User: Which surface of the bacterial regulatory protein RecX does this nanobody cover?
RecX: MLELPENYKAIKEACLQYLIRREHSQQELLQKVSAKGFIKQDIIYVIAELIEQGLQSDARFAESYARSRVHKGFGPLRIQAELQQRGVSDCQFNSAVEDIAGSWQALLEQVYSKKYGNEAALDIKEKLKRSRFLQQRGFPNDMVHQLFKQRSL
Starting nanobody: QVQLQESGGGTVQPGGSLKLSCSAAPEIDITKYFFGWFRQAPGQEREFVAGIIPSDGSTYYADSVKGRFTISRDNAMNAVYLQMNSVKAEDTAVYYCAAFEIRSSPPGGDRYWYWGQGTQVTVSS

Predicted structure:
């Protein structure tokens, strides 16, 4: 059996202080706890134990993160990119949008209506501007195109 | 229906002691949950005070209360306690009991399955 890292208890306490407030990804914990001056190999050992104990889960982090972003009106492409930057690339988060808005399309309609209302007929410059905004929020081009078609824009 | 209920709050002099209790509803198996005490002073964010992990009974404390406060658990009473000793003016706050299930999150996306209503602790001379 491997011996515990020299600073095992201090590292575990530091990780738990983050995890008791909210879910964190493995990469977030590694970065934050490394900033406290602990050796990365020792932190990785503790994180593995926390995963085994069920205290850390990238899947739960992804779901929690996605819910907060959906509430702010961000689409699936942006949320996926933000999760990848935080070390999570293979976790499902569709339940977040299903619970909050019903679907990604429904969320897109809510974001559009809140920002732009129900204006009919748009010139080409305004359509391009609105399309860029929705794409920057992380909605795929085909969803934005379908939205404009459905609203006769 | 109340799932967690705090009791034992009140006024205490600096340097004194107070014991808070958190009773869990009978359907809550406290051995599956991380239990934590949190506190919130007026105009401040809620902060962690103490916690106990269900699997091995390990306890954890904020630096501000280490050596002065003790968290404990009584499985027979389905309750979690916070013994507050050597209290200071900065300990004045509403104290909340909260719990999250170690291996899952609530459907609403919060970390915690349950929060109590809070109990006021006032440290005054």
């Amino acid at each position: 059996m491997l011996e515990l890292p020299e600073n095992y208890k201090a590292i575990k306490e530091a990780c738990l202080q983050y995890l008791i407030r909210r879910e964190h990804s493995q990469q977030e914990l590694l970065q934050k706890v490394s900033a406290k001056g602990f050796i990365k190999q020792d932190i990785i050992y503790v994180i593995a134990e926390l995963i085994e104990q069920g205290l850390q889960s990238d899947a739960r982090f992804a779901e929690s993160y996605a819910r907060s972003r959906v509430h702010k009106g961000f689409g699936p492409l942006r949320i996926q990119a933000e999760l990848q930057q935080r070390g999570v690339s293979d976790c499902q988060f569709n339940s977040a949008v299903e619970d909050i808005a019903g679907s990604w399309q429904a969320l897109l309609e809510q974001v559009y209506s809140k920002k732009y209302g129900n204006e009919a007929a748009l010139d080409i410059k305004e359509k391009l501007k609105r399309s860029r905004f929705l794409q920057q929020r992380g909605f795929p081009n085909d969803m934005v195109h379908q939205l404009f078609k459905q609203r006769s824009l | 229906q109340v799932q967690l209920q705090e009791s034992g709050g009140g006024t205490v002099q600096p340097g004194g002691s107070l014991k808070l209790s958190c009773s869990a509803a009978p359907e809550i198996d406290i051995t599956k949950y991380f239990f934590g005490w949190f506190r919130q002073a007026p105009g401040q964010e809620r902060e962690f005070v103490a916690g106990i992990i269900p699997s091995d009974g390990s306890t954890y404390y904020a630096d501000s209360v280490k050596g002065r406060f003790t968290i404990s658990r009584d499985n027979a009473m389905n309750a979690v306690y916070l013994q507050m000793n050597s209290v200071k003016a900065e300990d004045t706050a509403v104290y909340y009991c909260a719990a999250f299930e170690i291996r899952s999150s609530p459907p609403g996306g919060d970390r915690y399955w349950y929060w109590g209503q809070g109990t006021q602790v006032t440290v005054s001379s």

Expert: It covers a helical face carrying RecX's E13, L16 and I20, plus loops around E23 and L55. Numbering runs sequentially along each chain, without an antibody scheme. All structures and binding effects here are computed from a model's assessment of the interface, not measured.

User: The nanobody's Y60, in CDR2, rests against RecX's E13 and L16. What does Y60→V do?

Expert: It is expected to help, and this mutant becomes the working design. Valine keeps both contacts and adds Q17. The binder's D56 and S58 now bond with RecX's K12, and Y61's backbone with Q17, although R111 loses a hydrogen bond to L55. The smaller side chain probably lets CDR2 settle closer.

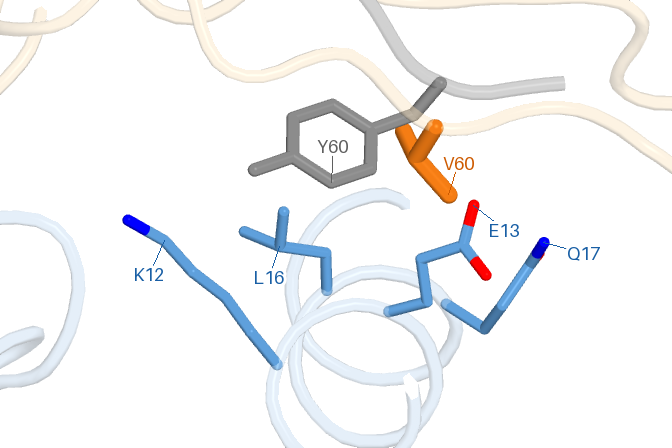
Y60→V beside RecX's K12, E13, L16 and Q17, with the old side chain gray, the new one orange and target residues blue. In every panel, a dashed line is a polar contact in that particular model; the discussion ignores those that don't recur across predictions.

User: Y112 in CDR3 hydrogen-bonds to the backbone of RecX's I20. What about Y112→E?

Expert: The modelled interaction gets stronger, so the mutation stays. Glutamate makes no lasting target contact, but the binder's G109 gains a backbone hydrogen bond with E23 and R111 settles against I20, while R103 and S105 each lose a hydrogen bond. The benefit may come from CDR3 rearranging.

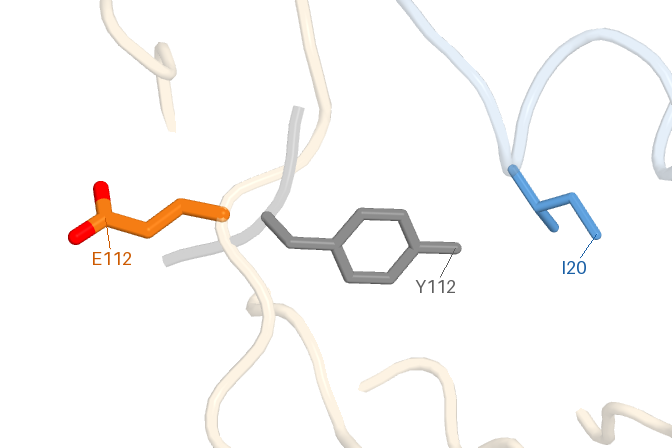
Y112→E near RecX's I20.

User: CDR2's S58 hydrogen-bonds to RecX's K12. How does S58→G fare?

Expert: It scores level with the working design, which keeps serine. Glycine gives up the K12 contact, suggesting that this bond contributes little.

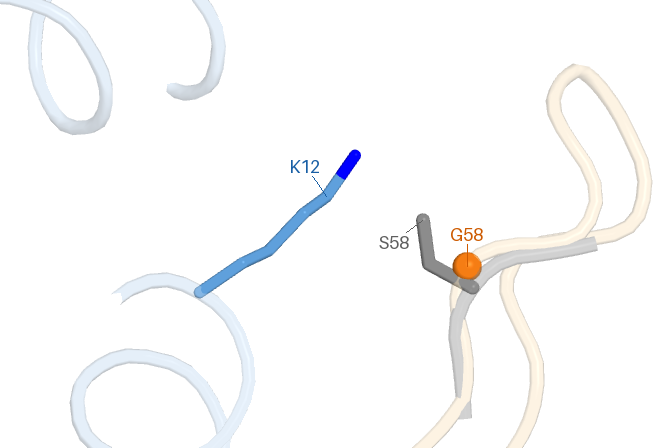
S58→G near RecX's K12.

User: CDR1's F34 leans on RecX's I20, and CDR3's G109 shares a backbone bond with E23. What if F34→W and G109→D come together?

Expert: The pair is predicted to impair binding and is dropped. Tryptophan reaches L16, L19 and I20, but the binder's F100 loses I20 and L55. Aspartate only grazes RecX, without the E23 bond. The larger ring may displace F100, though neither mutation can be blamed alone.

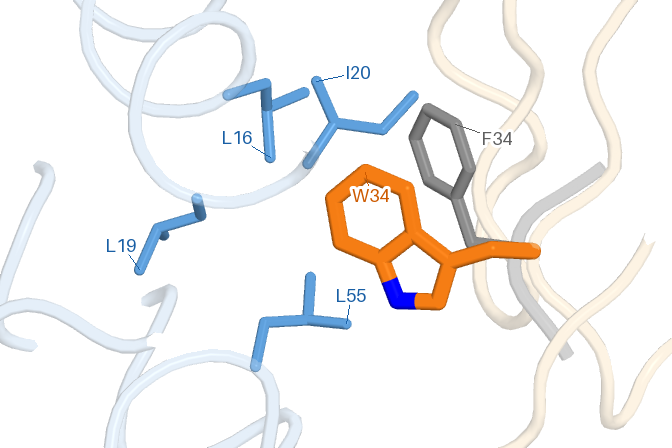
F34→W among RecX's L16, L19, I20 and L55.

User: D110 in CDR3 only brushes RecX's R21 and R22. Does D110→E matter?

Expert: Predicted binding is essentially unchanged, so aspartate remains. Despite its extra reach, glutamate forms no steady salt bridge with either arginine.

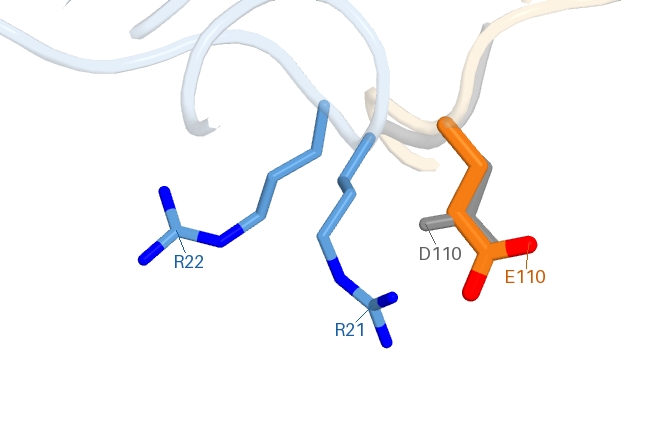
D110→E near RecX's R21 and R22.

User: The backbone of CDR3's S104 hydrogen-bonds to RecX's R60. What comes of S104→N?

Expert: The mutant scores about the same and is set aside. The bond survives, presumably because it does not rely on the side chain.

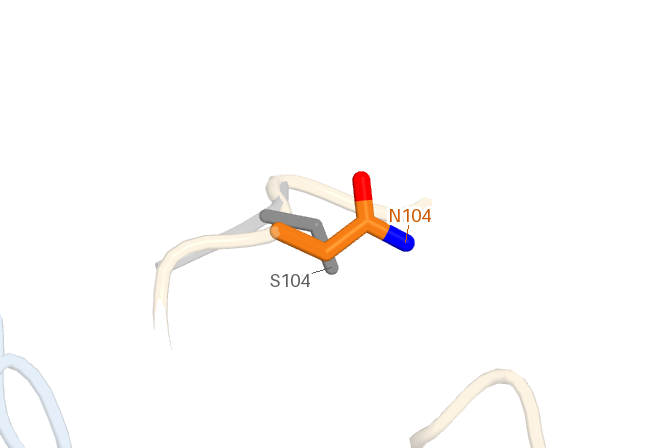
S104→N, with no target residue close enough to be drawn.

User: R111 in CDR3 forms a salt bridge with RecX's E23, hydrogen-bonds to the L19 and L55 backbones, and touches I20 and R22, close to the like-charged R60. What happens with R111→G?

Expert: This mutant is predicted to bind far more weakly, so arginine stays. Glycine holds none of those contacts, the pose shifts, and the binder's F100 and R103 also lose contacts. Arginine likely anchors the loop by offering both positive charge and hydrogen-bond donors for backbone carbonyls.

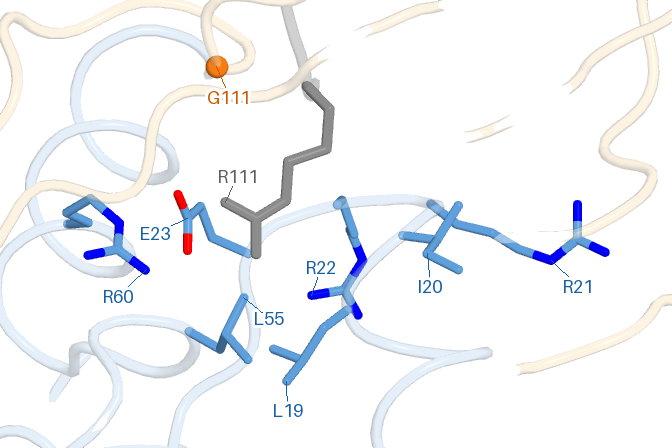
R111→G by RecX's L19, I20, E23, L55 and R60.

User: CDR1's I28 has no stable target contact, and CDR3's P106 skims RecX's E23 and S64. What about I28→T with P106→S?

Expert: Together they score above the working design, and both are carried forward. Neither new residue steadily touches RecX, so the contacts do not explain the gain, and the credit cannot be divided.

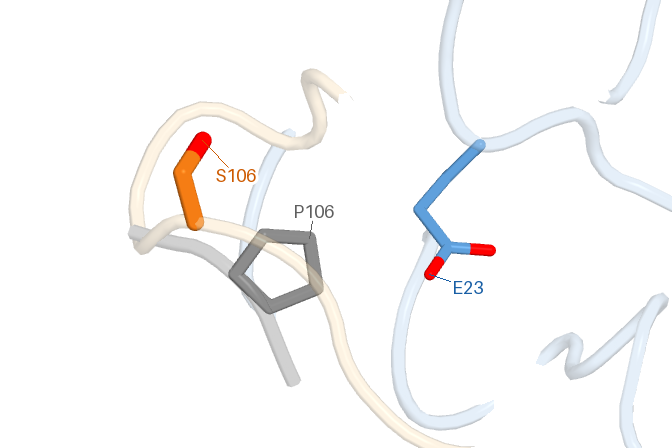
P106→S near RecX's E23.

User: F100 in CDR3 lies against RecX's I20 and L55. What does F100→I do?

Expert: The modelled interaction gets weaker, and phenylalanine is retained. Isoleucine loses both contacts, the binder's R111 lets go of L19 and I20, and G109 loses its E23 bond. New contacts from R103 and D110 apparently cannot compensate. The ring's reach seems to matter as well as its hydrophobicity.

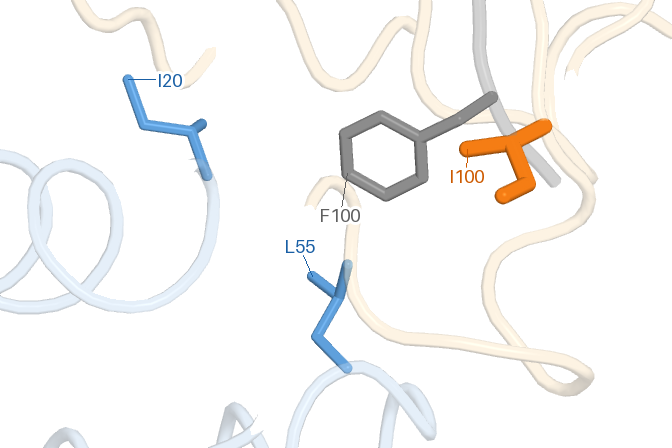
F100→I near RecX's I20 and L55.

User: Back at G109, with its backbone bond to RecX's E23, what does G109→A do?

Expert: It is expected to make little difference, so glycine stays. Alanine loses that bond and R111 loses its bond to L55, but R111 now touches R21 and R22, and the binder's W113 meets I20. These exchanges may cancel out.

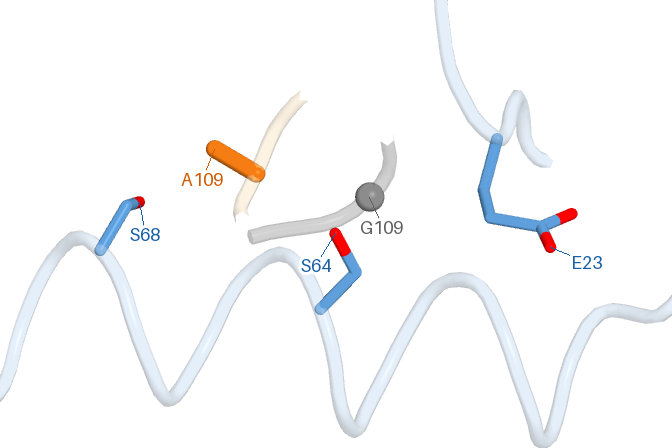
G109→A near RecX's E23, S64 and S68.

User: V60 sits against RecX's E13, L16 and Q17. How does V60→K compare?

Expert: It scores far below the working design and is discarded. No reliable pose emerges, so its contacts are unknown. Although E13 offers an opposite charge, lysine may be too long for a site that suits valine, and RecX's K12 could repel it.

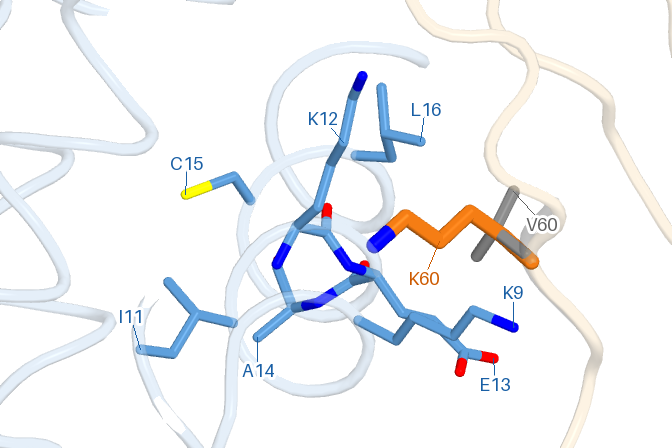
V60→K laid onto the earlier design's pose, near RecX's K12, E13 and L16.

User: And V60→T, against those same RecX residues?

Expert: Predicted binding holds steady, and valine stays. Threonine still touches E13 and L16, and hydrogen-bonds to Q17 and the E13 backbone. Its similar size and branching suggest that shape matters more here than polarity.

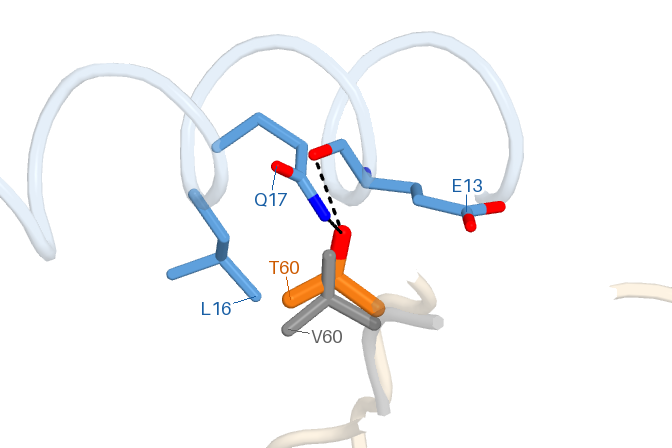
V60→T beside RecX's E13, L16 and Q17.

User: W113 in CDR3 has only glancing contact with RecX's I20. What follows from W113→Y?

Expert: The mutant scores on a par with the working design and is not adopted. Tyrosine hydrogen-bonds to I20's backbone, and the binder's S106 to E23. Such bonds may merely replace ones made with water.

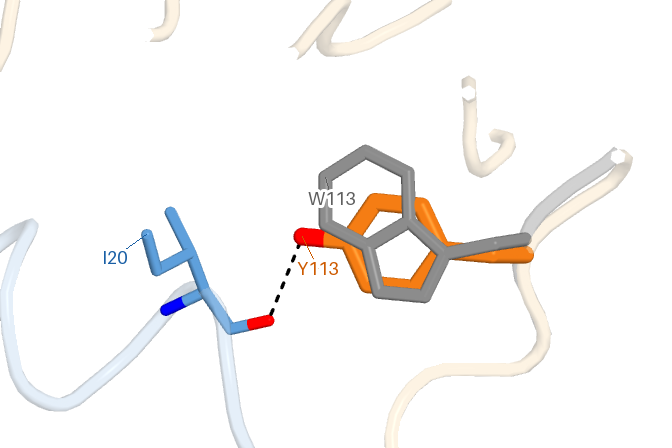
W113→Y near RecX's I20.

User: F34 now touches both L16 and I20 of RecX. What about F34→L?

Expert: It is expected to hurt badly, so phenylalanine stays. Leucine touches I20 and L55 but leaves L16, and the binder's F100 loses I20. Phenylalanine may be the size that covers this patch while supporting F100, which also lost contact in the mutant containing tryptophan.

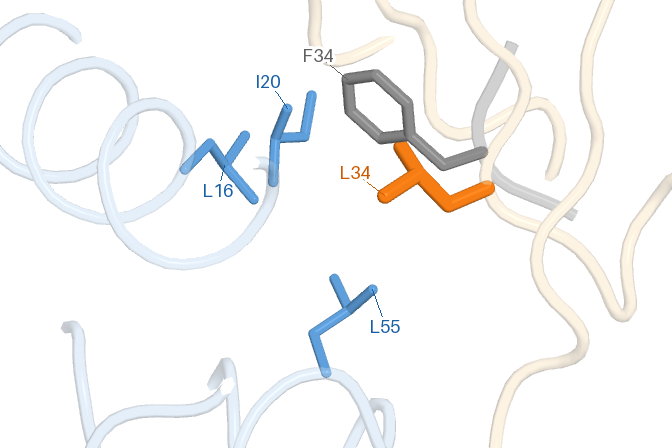
F34→L among RecX's L16, I20 and L55.

User: S104 now just grazes RecX's E23 and R60. What does S104→N do in this setting?

Expert: Again the modelled interaction hardly changes, and serine remains. Asparagine is just as peripheral, which probably explains the tolerance.

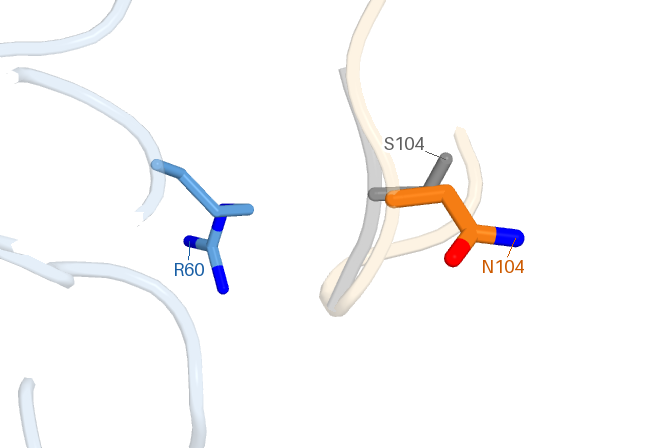
S104→N near RecX's R60.

User: R111 still bonds with RecX's E23 and the L19 and L55 backbones, and touches I20. What about R111→Y?

Expert: It is predicted to impair binding severely and is rejected. The model finds no dependable pose. As with glycine, the charge and multiple hydrogen-bond donors are gone, and bulk alone apparently cannot replace them.

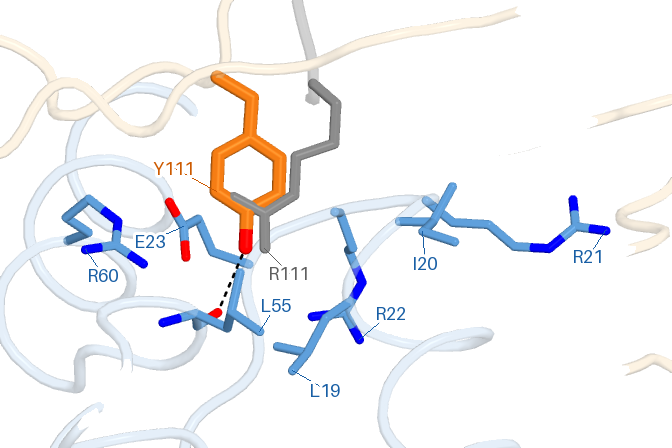
R111→Y by RecX's L19, I20, E23, L55 and R60.

User: Which design comes out best overall?

Expert: The one carrying I28→T, Y60→V, P106→S and Y112→E. It scores far above the start, with a confidently predicted interface.
Final nanobody: QVQLQESGGGTVQPGGSLKLSCSAAPETDITKYFFGWFRQAPGQEREFVAGIIPSDGSTVYADSVKGRFTISRDNAMNAVYLQMNSVKAEDTAVYYCAAFEIRSSSPGGDREWYWGQGTQVTVSS

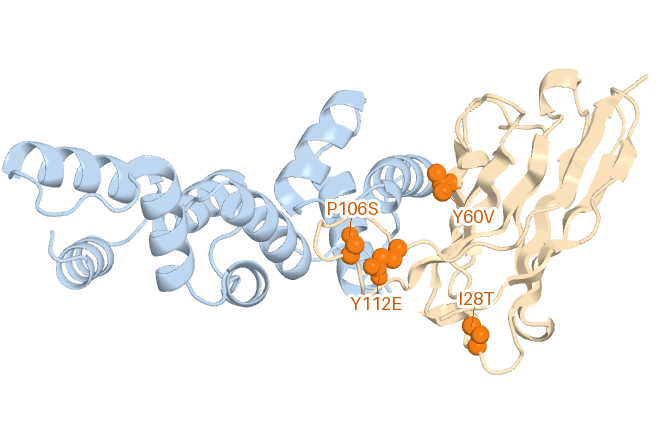
The final complex, with RecX pale blue, the nanobody pale orange and side chains that differ from the start as orange spheres.

User: What does RecX want from a binder?

Expert: The predictions favor phenylalanines at binder positions 34 and 100, covering RecX's hydrophobic L16, I20 and L55, and arginine at 111, pairing with E23 and the L19 and L55 backbones. Against E13, L16 and Q17, position 60 does best with a compact, branched residue, valine or threonine.

They also prefer glutamate over tyrosine at 112, and T28 with S106 as a pair, though none of these steadily touches RecX. Positions 58, 104, 109, 110 and 113 tolerate the single substitutions tried. They argue against leucine at 34, isoleucine at 100, lysine or tyrosine at 60, glycine or tyrosine at 111, and W34 combined with D109.